# Redesigning a nanobody against dynein light chain

Target, dynein light chain: MAEDLKVVIKSVDMGEEMQSEAIEVTTQAVKQSVQEKDMAAHIKREFDKKYQPTWHCIVGKSFGSYVTHETKHFIYFYIGNLAVLLFKSG

Starting nanobody, numbered sequentially: QVQLQESGGGLVQAGGSLRLSCAGSGRIPDIWAVAWFRQAPGKEREFVSSIVVSEGLLVYRDSVKGRFTIARDNAANAVYLQMNSLKPEDTAVYYCAARDRATKKWYWGQGTQVTVSS

Modelled complex:
């Protein structure tokens, strides 16, 4: 039996509706994509469409980051062993 | 009219445990997720944990991972938050919320007070 995926929200500056959408869109991206870059593209495009440009997304198992984001437009979380950074800047 | 009712809050000493329950009245025909949020005095409401019903996906904020467990009881039509190893920092009003998949709106409960004394 497949285990339930677990999400751990590491850092967030984002409203409740948008947080939930981030998790929902990411779940779909993980189901539909094999490569991390394709997951990132899916998430970024959905967020640009729903919440206006410009969003940036990084998906990977291990990475450092240092970014500037618009207030209330930042989330960093794990889904399983993948880290997801999603934020709006620009 | 959908209504959510939290229960199980109270006063507990640090290191103790509480189990919060969220029961729904009325009908939410297509629930995407049930979540717990909390709000401490003078702070903004923050996410604690959720279960994405259709996916069986469990979501935790990092500060409660390993101490809190969210679970769904379909027979009781309820969602529970088991809170162990409670800390004074967990003191807050805890709110249950359910998200409708179709409308993407959250329905909120009235909250239950959790107070953790040191």
């Amino acid at each position: 039996m497949a285990e339930d995926l677990k999400v751990v929200i590491k850092s967030v500056d984002m409203g409740e509706e948008m947080q939930s959408e981030a998790i929902e869109v990411t779940t779909q991206a993980v189901k539909q994509s094999v490569q991390e870059k394709d997951m990132a593209a899916h998430i970024k495009r959905e967020f640009d469409k729903k919440y206006q440009p410009t969003w940036h997304c990084i998906v990977g198992k291990s990475f450092g980051s240092y970014v500037t984001h618009e207030t209330k437009h930042f989330i960093y979380f794990y889904i399983g062993n993948l880290a997801v950074l999603l934020f709006k800047s620009g | 009219q959908v209504q959510l009712q939290e229960s199980g809050g109270g006063l507990v000493q640090a290191g103790g445990s509480l189990r919060l329950s969220c029961a729904g009245s009325g009908r939410i025909p297509d629930i995407w997720a049930v979540a717990w949020f909390r709000q401490a005095p003078g702070k903004e409401r923050e996410f604690v944990s959720s279960i994405v019903v259709s996916e069986g996906l469990l979501v935790y904020r990092d500060s409660v991972k390993g101490r809190f467990t969210i679970a769904r009881d379909n027979a009781a039509n309820a969602v529970y938050l088991q809170m162990n190893s409670l800390k004074p920092e967990d003191t807050a009003v805890y709110y249950c919320a359910a998200r409708d998949r179709a409308t993407k709106k959250w329905y909120w409960g009235q909250g239950t007070q959790v107070t953790v004394s040191s």

All structures and binding outcomes here are computed predictions, not measurements.

## 1. Positions 55, 59 and 104

After changing the binder's glutamate 55 to arginine, valine 59 to isoleucine and lysine 104 to isoleucine, predicted binding deteriorates sharply. No reliable pose emerges. Originally, Glu55 pairs with target Lys31, and Lys104 with target Glu21 and Glu24, so lost charge pairing may contribute. The starting design remains the baseline.

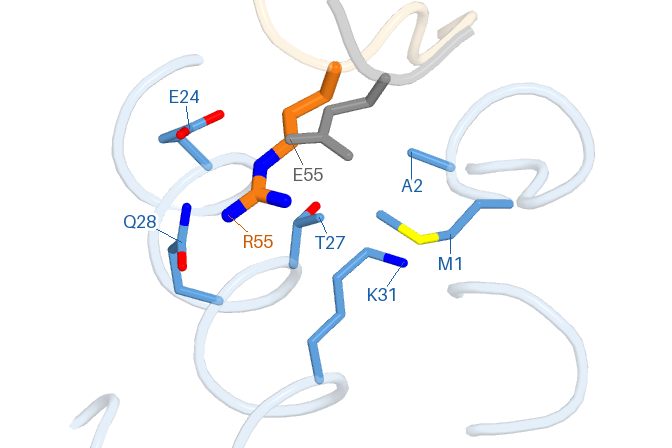
Glutamate 55 to arginine near target Thr27 and Lys31, with the old side chain gray, the new orange and target residues blue. Here and below, any dashes link polar atoms that lie close in one sampled model; the text counts only contacts that most of the models share.

## 2. Positions 57 and 59

With leucine 57 changed to alanine and valine 59 to isoleucine, the nanobody becomes a much weaker predicted binder. Its placement is uncertain. The original pair covers the target strand from Leu5 to Ile9, and alanine may be too small to do its share.

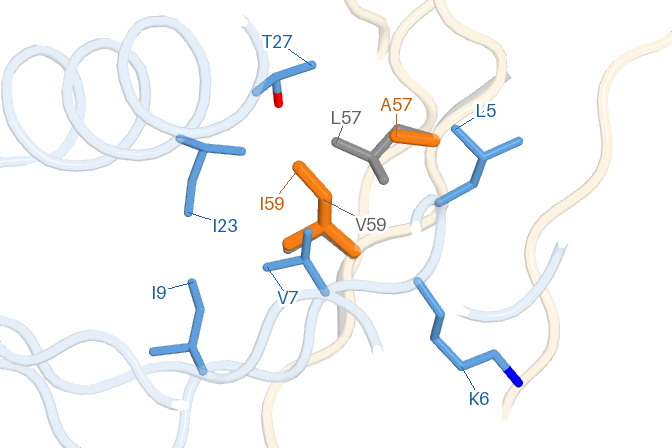
Leucine 57 to alanine and valine 59 to isoleucine, beside target Leu5, Val7 and Ile9.

## 3. Position 59

The valine 59 to tryptophan candidate is predicted to bind far less tightly than the baseline. It finds no convincing pose. Valine nestles against target Val7 and Ile9, where a bulky indole probably cannot fit.

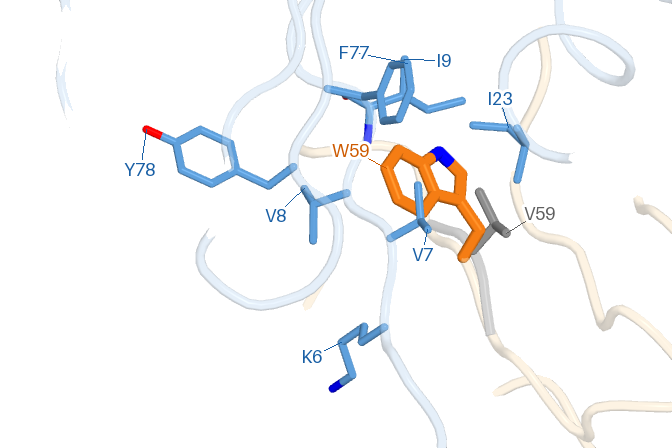
Valine 59 to tryptophan, overlaid on the earlier pose beside target Val7 and Ile9.

## 4. Positions 55, 56 and 58

This candidate changes glutamate 55 to threonine, glycine 56 to tyrosine and leucine 58 to tyrosine. Its modelled grip loosens greatly. Tyr58 adds a backbone hydrogen bond to target Leu5, but Tyr56 only grazes the surface. The salt bridge to target Lys31 disappears, which may outweigh the gain.

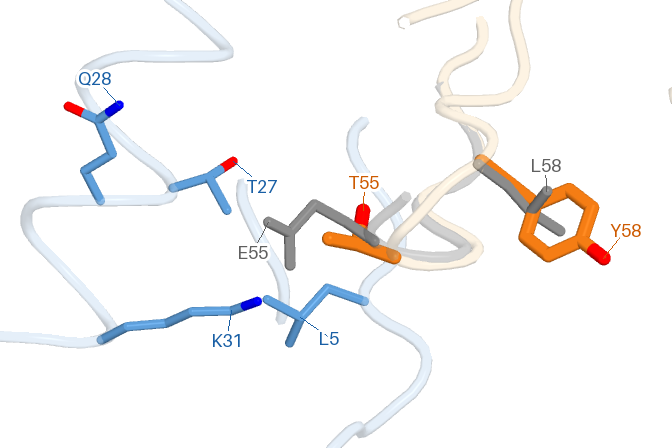
Glutamate 55 to threonine and leucine 58 to tyrosine, with target Leu5, Thr27 and Lys31.

## 5. Position 104

Predicted binding deteriorates severely after changing lysine 104 to leucine. No dependable complex forms. Leucine cannot replace the salt bridges to target Glu21 and Glu24, which apparently matter more than any repulsion from nearby target Lys50.

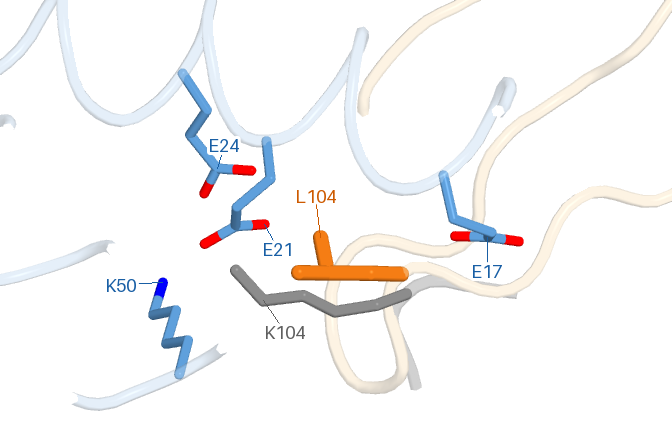
Lysine 104 to leucine, overlaid on the earlier pose near target Glu21, Glu24 and Lys50.

## 6. Positions 32 and 106

Once tryptophan 32 to tyrosine and tryptophan 106 to tyrosine are introduced, the nanobody becomes a tighter predicted binder. Trp106 only brushes target Glu16, Glu17 and Ser20, whereas Tyr106 packs against them and hydrogen-bonds with the latter two. Tyr32 keeps its contact with target Glu24 but loses Ser20. The closer fit at 106 may explain the gain, though neither change is isolated. Both enter the baseline.

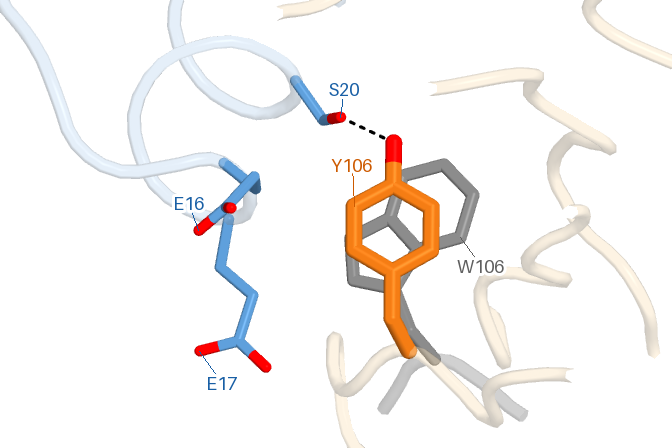
Tryptophan 106 to tyrosine, with target Glu16, Glu17 and Ser20.

## 7. Position 105

The lysine 105 to tyrosine candidate is expected to bind less tightly than the baseline. Lysine just reaches target Glu17, while tyrosine makes no lasting contact. Positive charge may help near this acidic helix even without a salt bridge.

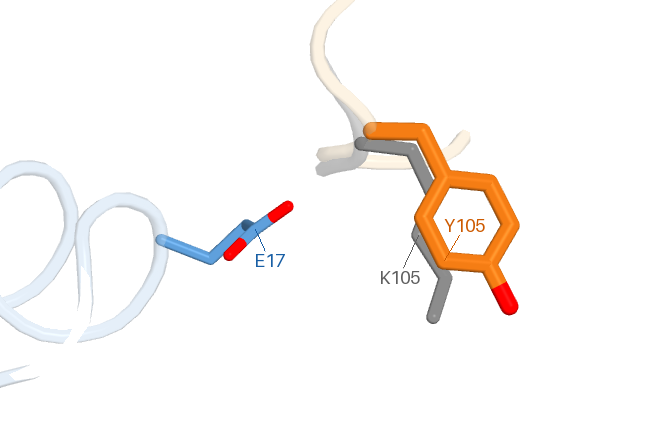
Lysine 105 to tyrosine, near target Glu17.

## 8. Positions 33 and 53

Here the changes are alanine 33 to arginine and valine 53 to aspartate. The predicted grip loosens drastically. The candidate cannot be placed reliably, and since neither original residue steadily touches the target, the contacts do not explain why.

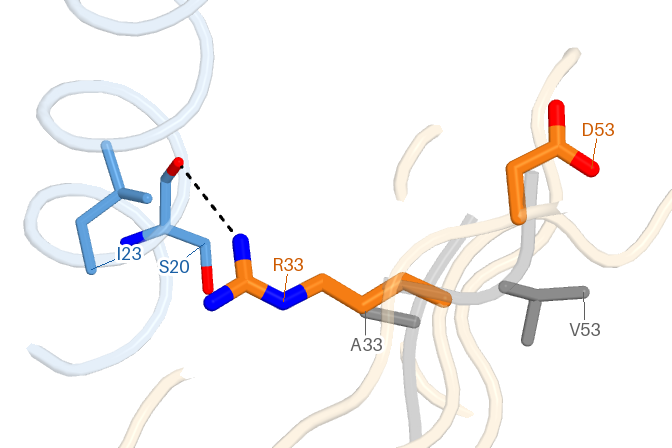
Alanine 33 to arginine and valine 53 to aspartate, with target Ser20 and Ile23.

## 9. Positions 32, 99 and 106

After changing tyrosine 32 to phenylalanine, arginine 99 to methionine and tyrosine 106 to serine, computed binding falls steeply. Met99 gives up salt bridges to target Glu21 and Glu24, and Ser106 touches only target Glu17. A new bridge from binder Arg101 to target Glu24 seems insufficient compensation.

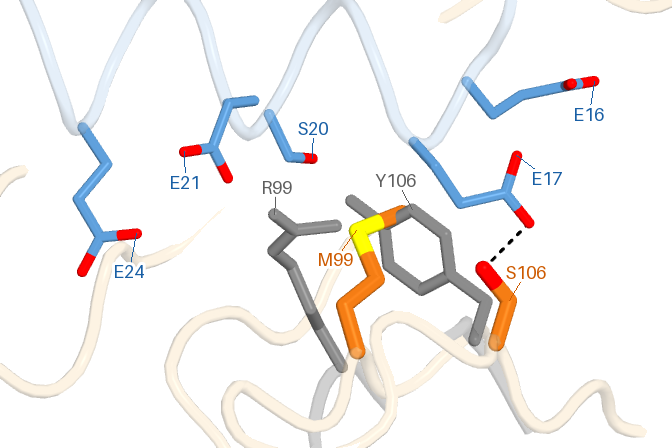
Arginine 99 to methionine and tyrosine 106 to serine, facing target Glu17, Glu21 and Glu24.

## 10. Positions 32, 57 and 106

With tyrosine 32 changed to proline, leucine 57 to isoleucine and tyrosine 106 to aspartate, the nanobody becomes a far weaker predicted binder. Ile57 still packs, but Pro32 and Asp106 disengage, and binder Arg99 and Lys104 lose their bridges to target Glu21. The acidic helix plausibly repels aspartate.

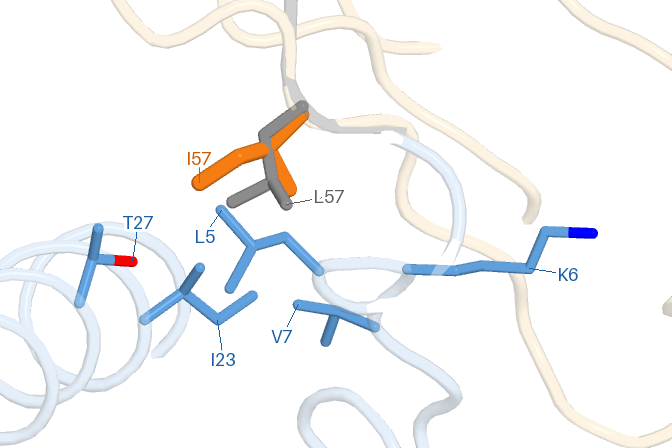
Leucine 57 to isoleucine, with target Leu5, Val7 and Thr27.

## 11. Position 32

The tyrosine 32 to histidine candidate is predicted to bind about as tightly as the baseline. Histidine still rests against target Glu24 and adds a hydrogen bond to it, with no evident benefit. Tyrosine stays.

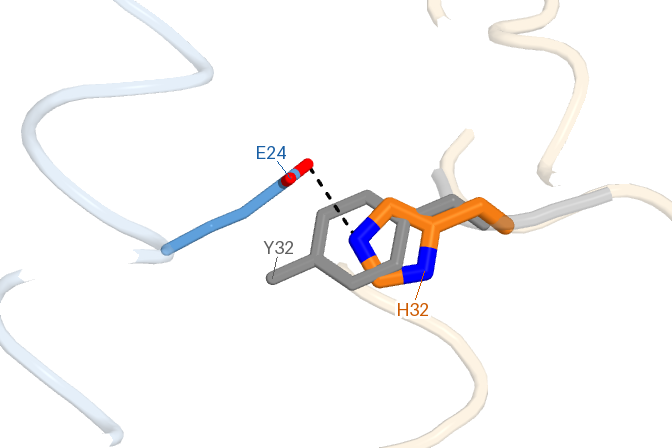
Tyrosine 32 to histidine, beside target Glu24.

## 12. Positions 57, 58 and 99

This candidate changes leucine 57 to phenylalanine, leucine 58 to serine and arginine 99 to leucine. Its computed grip is much looser. No clear pose remains. Disturbed packing on target Leu5 and Val7 could be responsible, as could losing arginine's bridges to target Glu21 and Glu24.

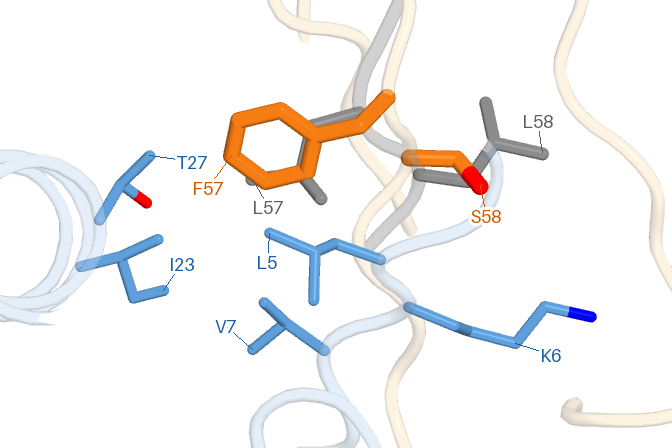
Leucine 57 to phenylalanine and leucine 58 to serine, along target Leu5, Lys6 and Val7.

## 13. Positions 33, 56 and 101

After changing alanine 33 to glutamate, glycine 56 to arginine and arginine 101 to leucine, predicted binding improves. None of the old residues steadily touches the target. Now Glu33 hydrogen-bonds to target Ser20 and Arg56 forms a salt bridge with target Asp4, while Leu101 stays clear. Binder Leu58 also gains a backbone bond to target Leu5.

Together these appear to outweigh losing Arg99's bridge to target Glu24 and Tyr106's bond to target Ser20. All three changes join the baseline.

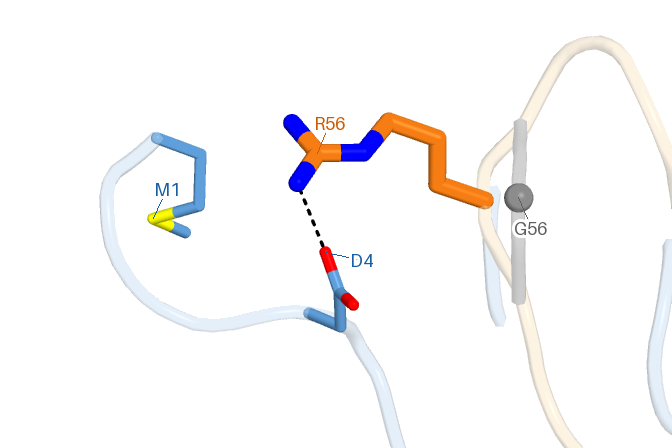
Glycine 56 to arginine, with target Met1 and Asp4.

## 14. Positions 57, 59 and 104

Changing leucine 57 to tyrosine, valine 59 to tyrosine and lysine 104 to histidine makes a much weaker predicted binder. Its pose is unresolved. The tyrosines may crowd the strand around target Val7, while mostly neutral histidine is a poor partner for target Glu21 and Glu24.

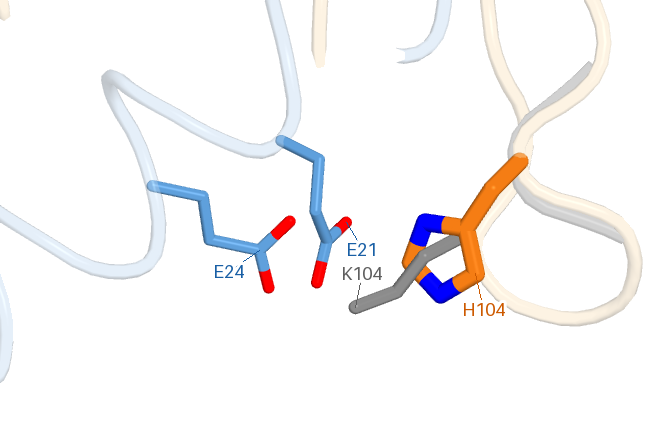
Lysine 104 to histidine, overlaid on the earlier pose near target Glu21 and Glu24.

## 15. Position 32

The tyrosine 32 to tryptophan candidate is predicted to bind more tightly than the baseline, and replaces it. Tyrosine only skims target Glu24 and the restored tryptophan has no stable contact, so local contacts offer no explanation. Elsewhere, binder Arg56 gains a hydrogen bond to the backbone of target Ala2, while binder Tyr106 loses its bond to target Glu17.

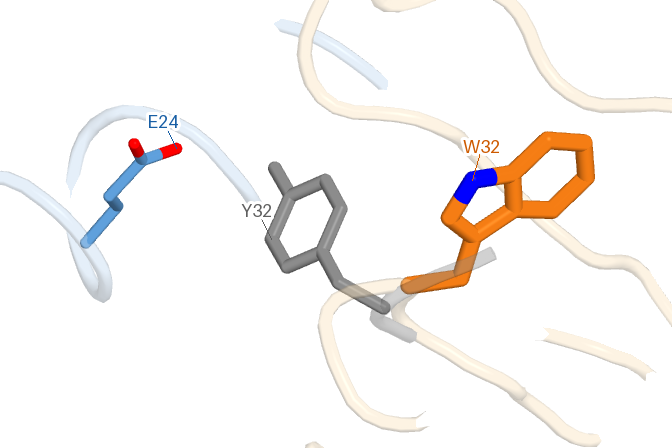
Tyrosine 32 to tryptophan, near target Glu24.

## 16. Position 58

The next change is leucine 58 to glutamate. The modelled grip loosens sharply. Glu58 gains a salt bridge to target Lys6 but loses packing on target Asp4 and backbone bonding to target Leu5. Binder Arg56 also releases target Ala2, suggesting that this end of the strand pairing frays.

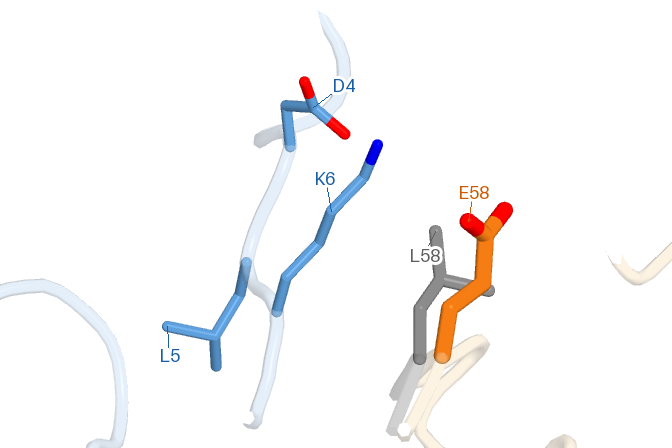
Leucine 58 to glutamate, with target Asp4, Leu5 and Lys6.

## 17. Positions 55 and 59

After changing glutamate 55 to tyrosine and valine 59 to phenylalanine, predicted binding deteriorates greatly. There is no trustworthy pose. Tyrosine removes the charge partner of target Lys31, and phenylalanine probably crowds target Val7 and Ile9.

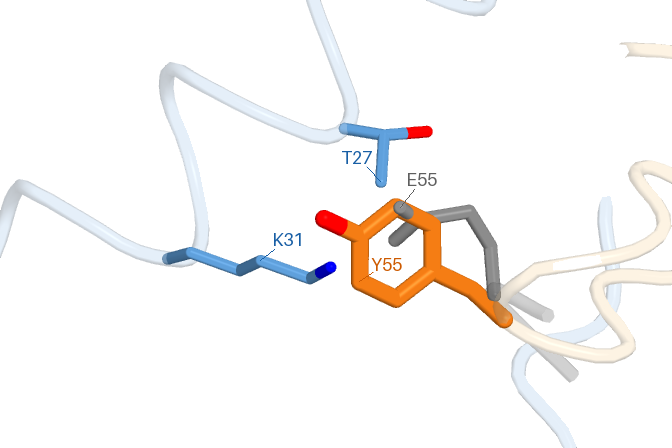
Glutamate 55 to tyrosine, overlaid on the earlier pose near target Thr27 and Lys31.

## 18. Positions 57, 99 and 106

With leucine 57 changed to proline, arginine 99 to histidine and tyrosine 106 to valine, the nanobody becomes a far weaker predicted binder. It lacks a settled placement. Proline may distort the strand pairing, while the other changes probably sacrifice bridges to target Glu21 and Glu24 and packing on target Glu16 and Glu17.

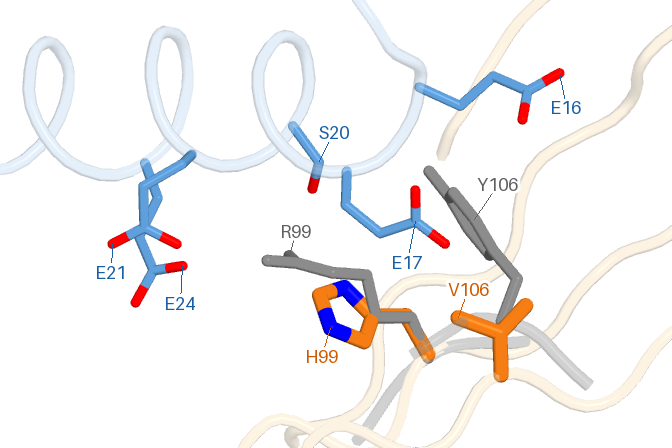
Arginine 99 to histidine and tyrosine 106 to valine, overlaid on the earlier pose near target Glu17, Ser20 and Glu21.

## 19. Position 57

The leucine 57 to phenylalanine candidate is expected to bind far less tightly than the baseline. No credible pose appears. Leucine sits against target Leu5 and Ile23, between strand and helix, where a rigid ring seems not to fit.

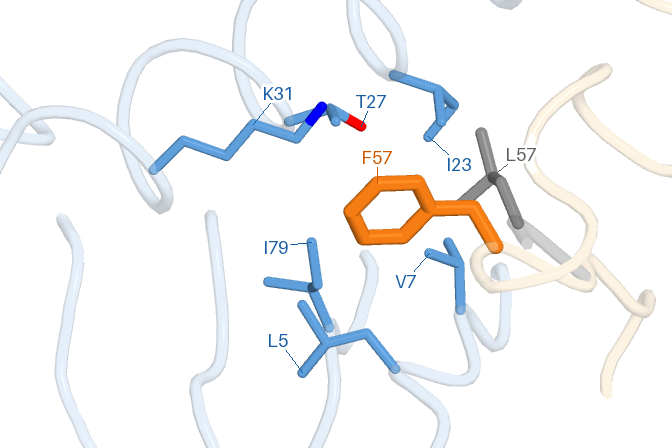
Leucine 57 to phenylalanine, among target Leu5, Val7 and Ile23.

## What this target wants

The best design is candidate 15, predicted to bind far better than the starting nanobody. It carries alanine 33 to glutamate, glycine 56 to arginine, arginine 101 to leucine and tryptophan 106 to tyrosine.

Final sequence: QVQLQESGGGLVQAGGSLRLSCAGSGRIPDIWEVAWFRQAPGKEREFVSSIVVSERLLVYRDSVKGRFTIARDNAANAVYLQMNSLKPEDTAVYYCAARDLATKKYYWGQGTQVTVSS

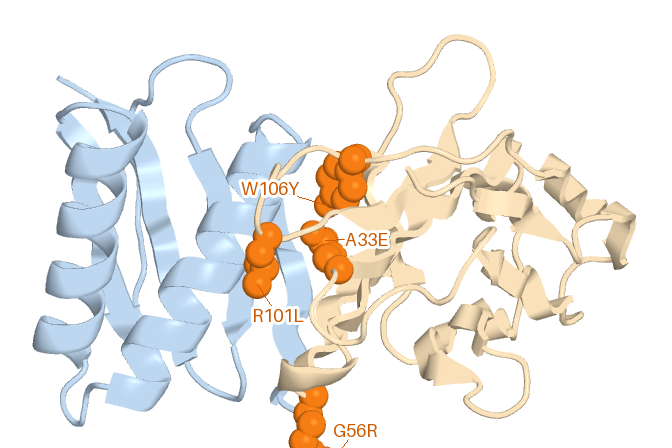
The final complex, with the target pale blue, the binder pale orange and side chains that differ from the start as orange spheres.

The predictions favor a binder that pairs its backbone with the target strand from Leu5 to Ile9, here through binder Arg56, Leu58, Tyr60 and Asp62. Along this stretch they prefer modest aliphatic side chains: leucine at 57 and 58, and valine at 59.

They also favor matching charges. Binder Arg45, Arg99 and Lys104 meet the acidic helix at target Glu16, Glu21 and Glu24, while binder Glu55, Arg56 and Asp62 pair with target Lys31, Asp4 and Lys10, respectively. Binder Tyr106 packs against the helix and Glu33 hydrogen-bonds to it, although these, like Arg56, arrive alongside other changes.

The predictions argue against aromatic rings at binder positions 57 and 59, glutamate at 58, and removing the lysine at 104 or 105. Replacing binder Glu55, Arg99 or Tyr106 also looks risky, though that evidence comes only from combined changes.